The target was the bacterial small ribosomal subunit protein bS20.

Target sequence: MANTKSAKKSISIYERNRTRNRHYRTTMRSSVSKFLEVLESTSNPEEARAALHHTQKVIALSVSKGVIKKQTSERKVSRLYKHFNRKFSTAGKQAD

Starting nanobody, numbered sequentially along the chain: EVQLVESGGGLVQAGGSLRLSCVASGITLSNRLMAWYRQPPGNERDWVATIYGTFTIYADSVKGRFTVSRDNAKNTLYLQMNSLEPEDTATYYCWDFESEIWGQGTLVTVSS

Backbone model:
């Protein structure tokens, strides 16, 4: 029988990468959605920052694992900070 | 070497509760992006929850019923599962995103 262990390993790696990429993409979408939900509901910038950092961590690992390109990640992170700063930069001025 | 060992699975009736444990070695769980996944019989692994720092996000199907917690002194990640339903039947895995290590899994069977 041919090298079954090598063939099995190659197939396993392919399926793991496909499943991993889907999990990263799903996790990124869920994390962004949850961040926006928290941002809408909280007046505490530290709570929103915790959700933001969670999302940034998922995005950063997605880049390092080759799921998304660095340029894509920069756009995603930039949009997250725009949302955060719109609420808390404005809220801080209003609470003056 | 990174190892993750899940335990706490078993047979439970619908409406019941279980708490799963994931004991880690070779990594320190504090400040790591960790997740729980599950694989129903004959299906692909599905995401359940992800924790980073003090913040956890949940899949819609388990929101309000499942809670993730971490005990840093025991280097253990927990999944508290309440109001269990037959569709929660699956092998449950913990996952470390950085090392991409899965545990061996622990089987949860929910009978109607």
């Amino acid at each position: 029988m041919a090298n079954t262990k090598s063939a099995k390993k190659s197939i396993s790696i392919y399926e793991r990468n496909r499943t991993r990429n889907r999990h990263y993409r799903t996790t990124m979408r869920s994390s962004v959605s949850k961040f926006l939900e928290v941002l809408e509901s909280t007046s505490n910038p530290e709570e929103a920052r915790a959700a933001l950092h969670h999302t940034q961590k998922v995005i950063a690992l997605s880049v390092s694992k080759g799921v998304i390109k660095k340029q894509t990640s920069e756009r995603k992170v930039s949009r997250l900070y725009k949302h955060f700063n719109r609420k808390f930069s404005t809220a801080g001025k209003q609470a003056d | 070497e990174v190892q993750l060992v899940e335990s706490g699975g078993g047979l439970v009736q619908a409406g019941g509760s279980l708490r799963l444990s994931c004991v880690a070695s070779g990594i320190t769980l504090s400040n790591r992006l960790m997740a729980w996944y599950r694989q129903p019989p004959g299906n692909e692994r599905d995401w359940v929850a992800t924790i980073y720092g003090t913040f956890t996000i949940y899949a819609d199907s388990v929101k309000g019923r499942f809670t993730v917690s971490r005990d840093n002194a025991k280097n253990t990640l927990y999944l508290q599962m309440n109001s269990l339903e037959p569709e929660d039947t699956a092998t449950y895995y913990c996952w470390d995103f950085e090392s991409e290590i899965w545990g061996q899994g622990t089987l949860v069977t929910v009978s109607s």

All structures and outcomes described here were computed, and none was measured in an experiment.

## Trial 1: Y52->F and I57->Q

With Y52->F and I57->Q in CDR2, the binder's predicted hold on the target loosened. F52 kept the tyrosine's contacts with target H53, H54 and K57. I57 had rested against target S30, S31, K34 and H54, whereas Q57 reached only S30, and its hydrogen bond there probably did not repay the lost packing. The starting design remained the current lead.

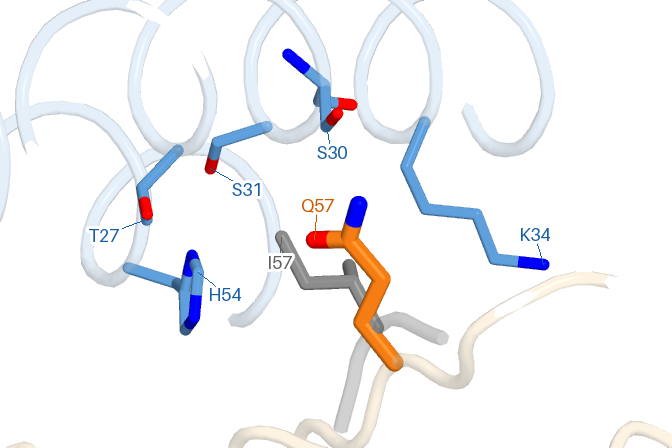
I57->Q beside target S30, K34 and H54, with the old side chain gray, the new one orange and target residues blue. The close-ups each come from a single predicted structure, whose polar contacts are dashed; the discussion ignores those that don't recur across predictions.

## Trial 2: I57->Q and E100->D

Pairing I57->Q with E100->D in CDR3 gave an impaired binder in the prediction. Position 57 lost target S31 and H54, while position 100 gave up its salt bridge to target R20 and lay against Y24 instead. Either loss could have mattered.

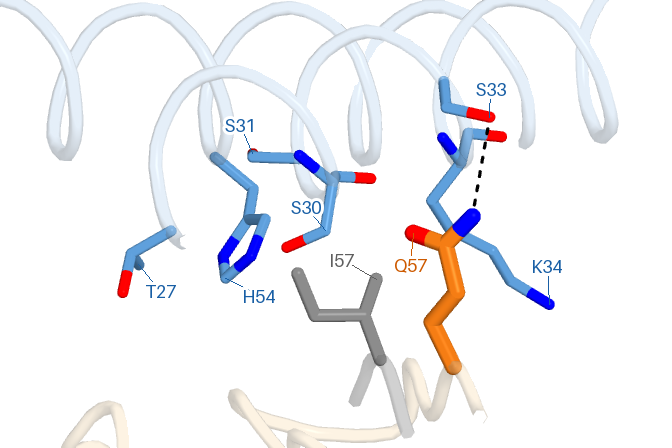
I57->Q near target S30, S31, K34 and H54.

## Trial 3: E100->D

For E100->D alone, predicted affinity held steady, and the mutation was not kept. The shorter acid lost the salt bridge to target R20 and the contact with K65, but touched R20 and Y24. This pointed to I57->Q as the likelier cost in trial 2.

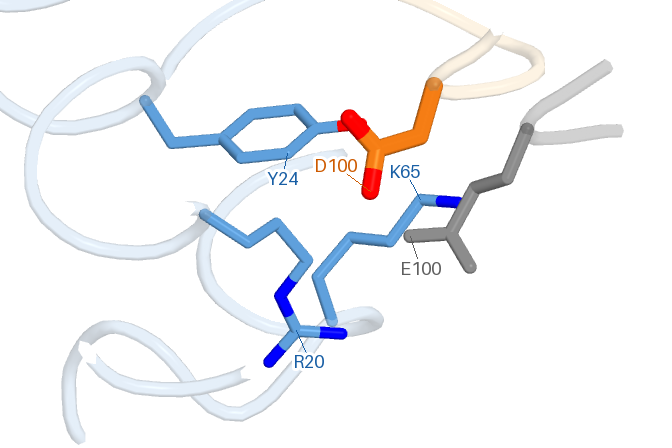
E100->D with target R20, Y24 and K65.

## Trial 4: F97->I

F97->I in CDR3 left modelled binding level with the current lead, which stayed in place. Isoleucine preserved the backbone hydrogen bond to target Y24 and the packing against Y24 and T27, suggesting that an aromatic ring was unnecessary here.

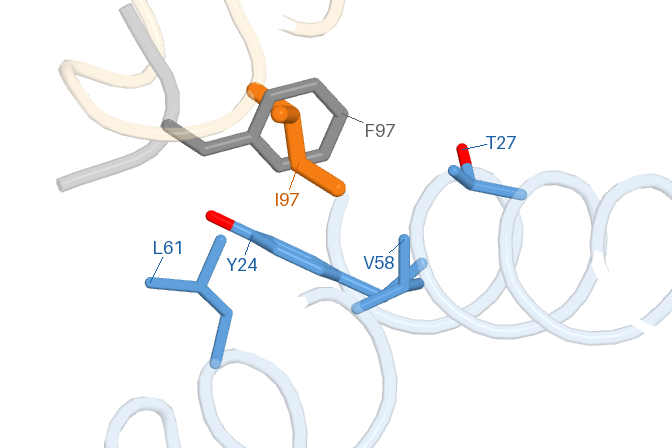
F97->I beside target Y24 and T27.

## Trial 5: I57->Q and E98->Y

For predicted binding, I57->Q with E98->Y in CDR3 was very harmful. I57 had supplied nonpolar packing, and E98 a backbone hydrogen bond to target K65. The variant could not be placed reliably on the target, so its contacts were unknown.

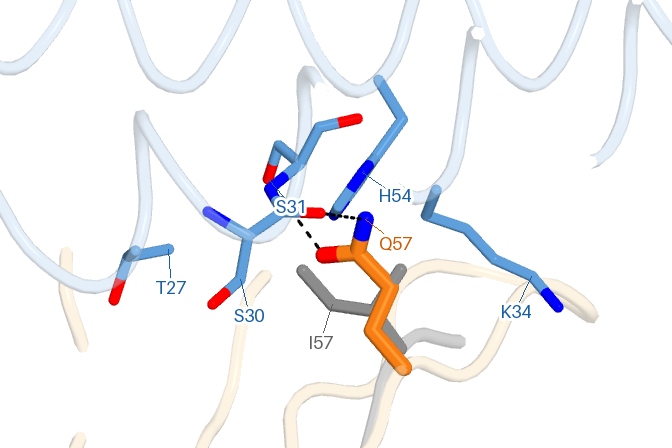
I57->Q with target S30, K34 and H54.

## Trial 6: I57->Q and F97->I

In the variant carrying I57->Q and F97->I, the computed interaction was greatly weakened. No dependable binding geometry emerged. Since F97->I alone had been tolerated, the polar glutamine was the likelier cause, perhaps aggravated by the pairing.

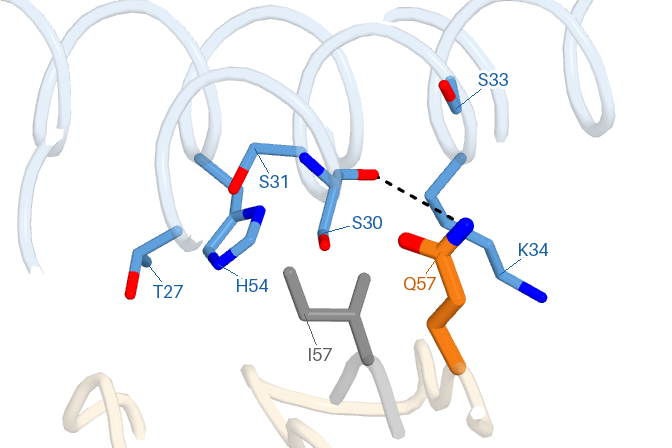
I57->Q among target S30, S31, K34 and H54.

## Trial 7: E98->Y and E100->D

With E98->Y and E100->D, the binder's expected hold was essentially unchanged, and neither mutation was kept. Y98 retained the backbone hydrogen bond to target K65 and added packing against L61. D100 again touched target R20 and Y24 without a salt bridge.

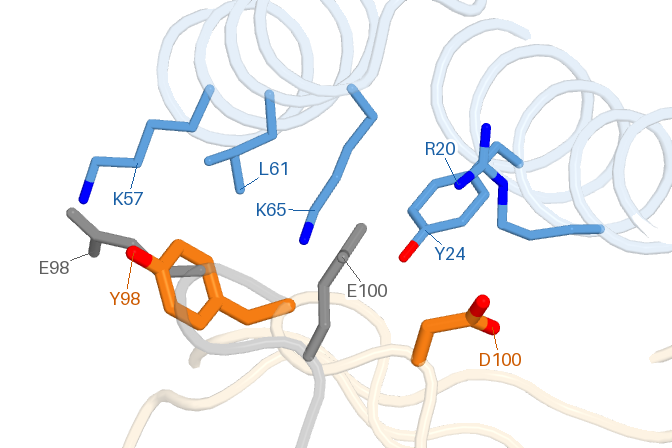
E98->Y and E100->D near target R20, Y24, L61 and K65.

## Trial 8: L33->F and F55->S

L33->F in CDR1 with F55->S in CDR2 yielded a binder predicted to be poorer. L33 had contacted target K57, V58 and L61; the larger ring exchanged L61 for T27 and H54. S55 hydrogen-bonded to target H54 but lost the phenylalanine's reach to K34, V38 and A51, a plausible cost that was not tested alone.

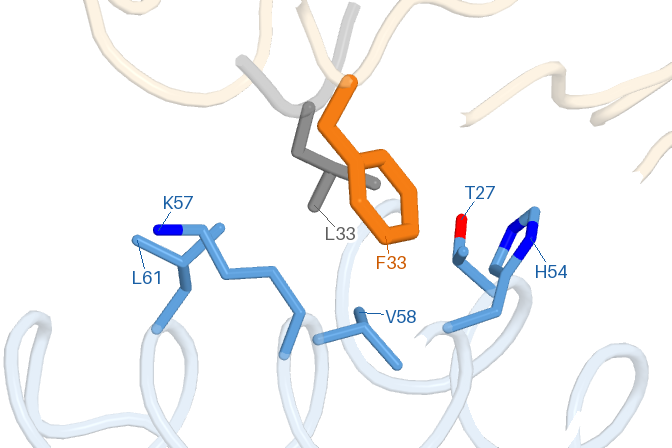
L33->F among target T27, H54, K57, V58 and L61.

## Trial 9: L33->Y and I51->Y

For L33->Y with I51->Y in CDR2, predicted affinity declined sharply. L33 had been part of the interface, while I51 had only grazed target H54. Two bulky rings may have been hard to accommodate, but the complex was too uncertain to show this.

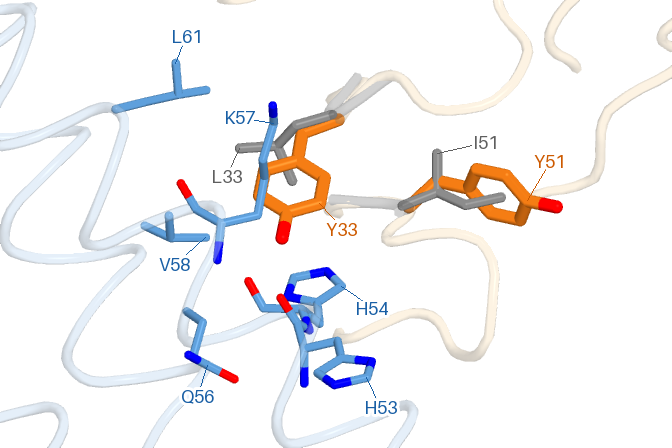
L33->Y and I51->Y, laid onto the earlier design's pose, near target H54, K57 and V58.

## Trial 10: L33->A and Y52->S

L33->A with Y52->S brought a large loss in modelled binding relative to the current lead. The original side chains had together covered target H53, H54, K57, V58 and L61. Shortening both plausibly removed too much surface, although no trustworthy placement was available to check.

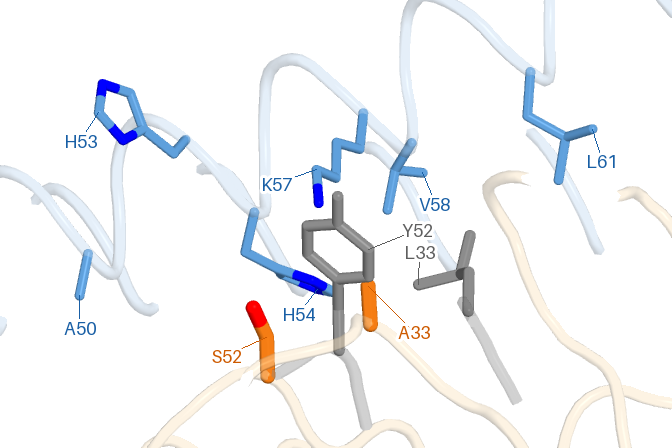
L33->A and Y52->S beside target H53, H54, K57 and V58.

## Trial 11: E98->Y

For predicted binding, E98->Y alone was strongly detrimental. The tyrosine reached target L61, but the backbone hydrogen bond to K65 disappeared. That bond had survived alongside E100->D in trial 7, so the position of the loop may have mattered more than the side chain itself.

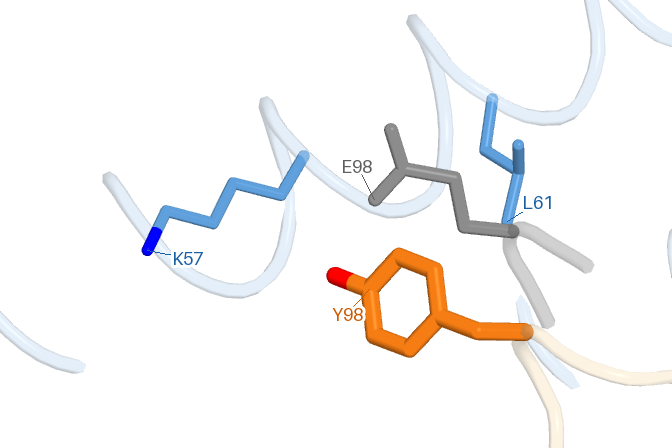
E98->Y near target K57 and L61.

## Trial 12: L33->R

In the L33->R variant, the computed interaction was severely weakened. The binder had no reliable placement. A positive charge was probably ill suited to the leucine's site, next to the target's positive K57 and nonpolar V58 and L61.

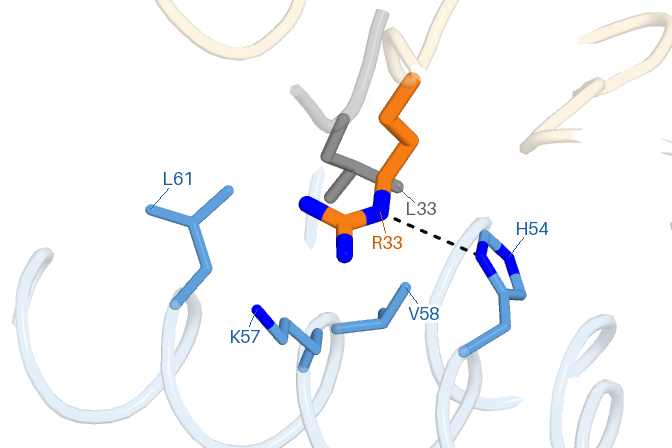
L33->R with target K57, V58 and L61.

## Trial 13: Y52->F and F97->I

With Y52->F and F97->I, the binder's predicted hold tightened. The ring at 52, now without its hydroxyl, left target H53 and K57 for S31 and K34 while staying against H54. I97 retained target Y24 and T27, and binder Y37 and T56 gained hydrogen bonds to target H23 and K34, respectively. Those bonds had also appeared with F97->I alone, so the gain seemed to need F52, by itself or in combination. This variant became the current lead.

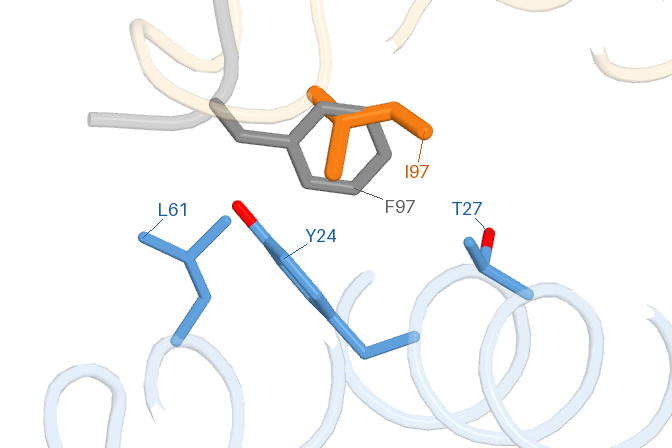
F97->I with target Y24, T27 and L61.

## Trial 14: F55->L and W95->F

F55->L with W95->F in CDR3 gave a heavily impaired binder in the prediction. W95 had lain against target H23 and Y24, but the smaller F95 made no lasting contact. Position 55 kept target K34 and gained S31 while losing V38, E47, A50 and A51. The binder also shifted, and its E44 lost a salt bridge to target R22. Neither mutation was kept.

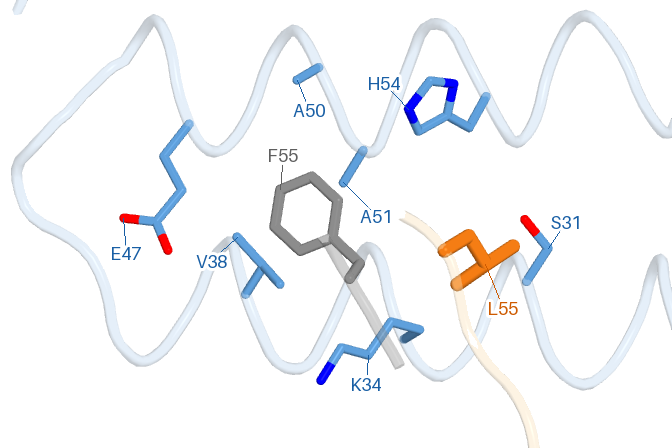
F55->L near target S31, K34, V38 and A51.

## Trial 15: E100->D

For E100->D on the current lead, predicted affinity improved, and the mutation was carried forward. E100 had formed salt bridges to target R20 and K65 and a hydrogen bond to Y24, whereas D100 merely touched R20. Binder F55 picked up target H54, but the contacts did not readily explain the gain. The same mutation had been neutral in the starting design.

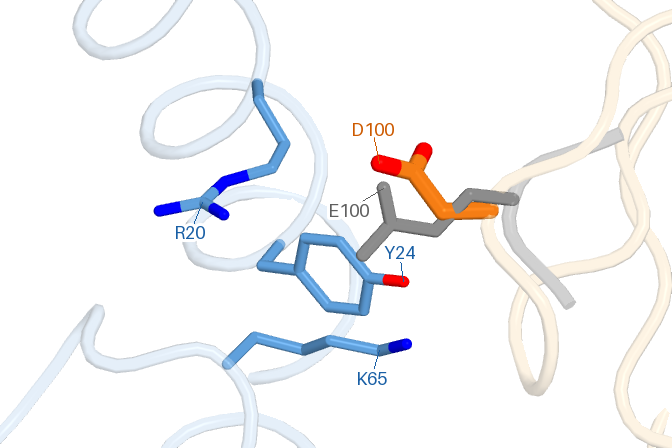
E100->D beside target R20, Y24 and K65.

## Trial 16: G53->Y and I97->Q

G53->Y in CDR2 with I97->Q put modelled binding far below the current lead. G53 had only brushed target H54, while I97 had packed against Y24 and T27. No credible complex emerged, and either added bulk in CDR2 or polarity at 97 could have been responsible.

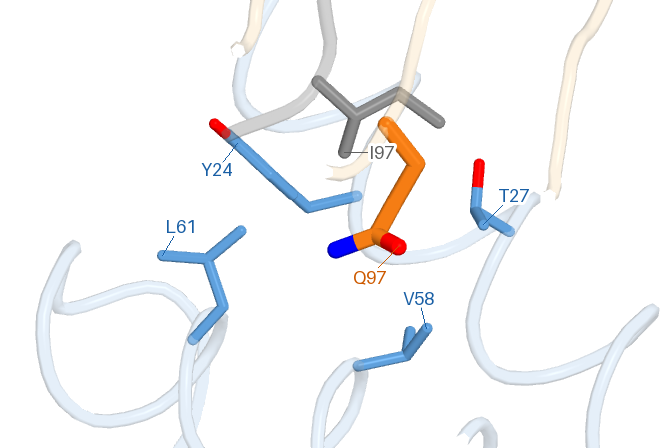
I97->Q near target Y24 and T27.

## Trial 17: F52->D and F55->L

For predicted binding, F52->D with F55->L was beneficial, and both were kept. D52 gave up target S31 and K34 but formed a hydrogen bond to H54 and a salt bridge to K57. L55 retained only target K34 and H54. An acid facing this basic patch may have outweighed the reduced packing, though neither mutation was isolated. Tolerance of L55 here also made W95->F the likelier problem in trial 14.

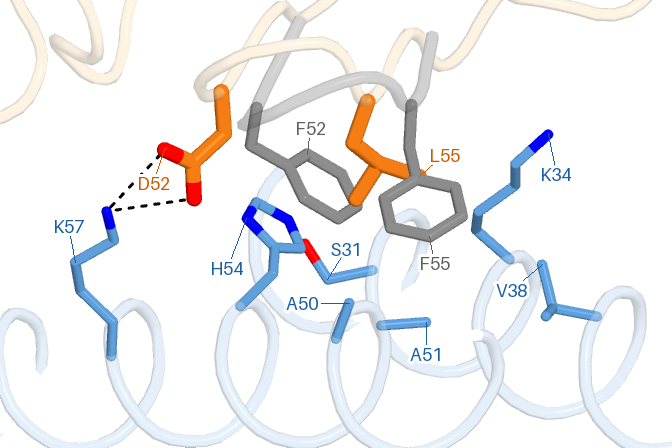
F52->D and F55->L with target K34, H54 and K57.

## The final design

The best design carried Y52->D, F55->L, F97->I and E100->D, and was predicted to bind far better than the starting nanobody.

Final sequence: EVQLVESGGGLVQAGGSLRLSCVASGITLSNRLMAWYRQPPGNERDWVATIDGTLTIYADSVKGRFTVSRDNAKNTLYLQMNSLEPEDTATYYCWDIESDIWGQGTLVTVSS

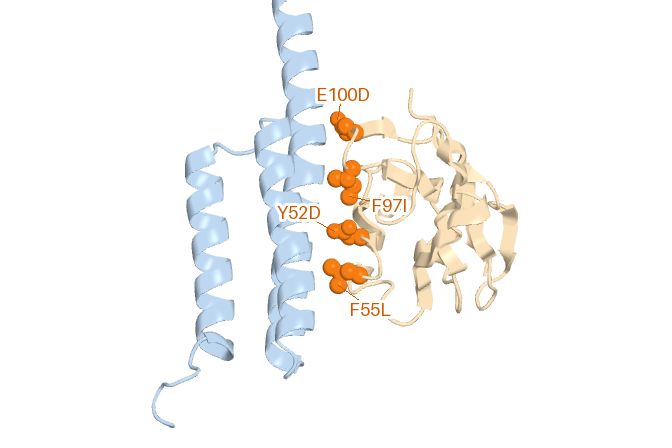
The whole final complex, with the target pale blue, the binder pale orange and the side chains that differ from the start as orange spheres.

## What this target wanted from a binder

The predictions favored nonpolar packing along the target's helices, with acids placed against its basic residues. In CDR2, that meant aspartate at 52 facing target H54 and K57, alongside leucine at 55 and isoleucine at 57 against K34 and H54. In CDR1, they favored keeping L33 against target V58.

In CDR3, the preferred arrangement had a large aromatic, W95, on target H23 and Y24, a nonpolar residue at 97, and a short acid at 100, which formed a salt bridge to target R20 in the final model. Backbone hydrogen bonds linked binder 97 and 98 to target Y24 and K65, respectively. The framework, never mutated, also took part: E44 paired with target R18 and R22, Y37 and W102 met H23, and W47 covered T26 and S30.

The predictions argued against arginine at binder position 33, and against tyrosine at 98 on its own. Every variant with glutamine at 57, alanine or an aromatic at 33, serine at 52 or 55, tyrosine at 51 or 53, phenylalanine at 95 or glutamine at 97 also fared worse, although each of these was tried only alongside another mutation.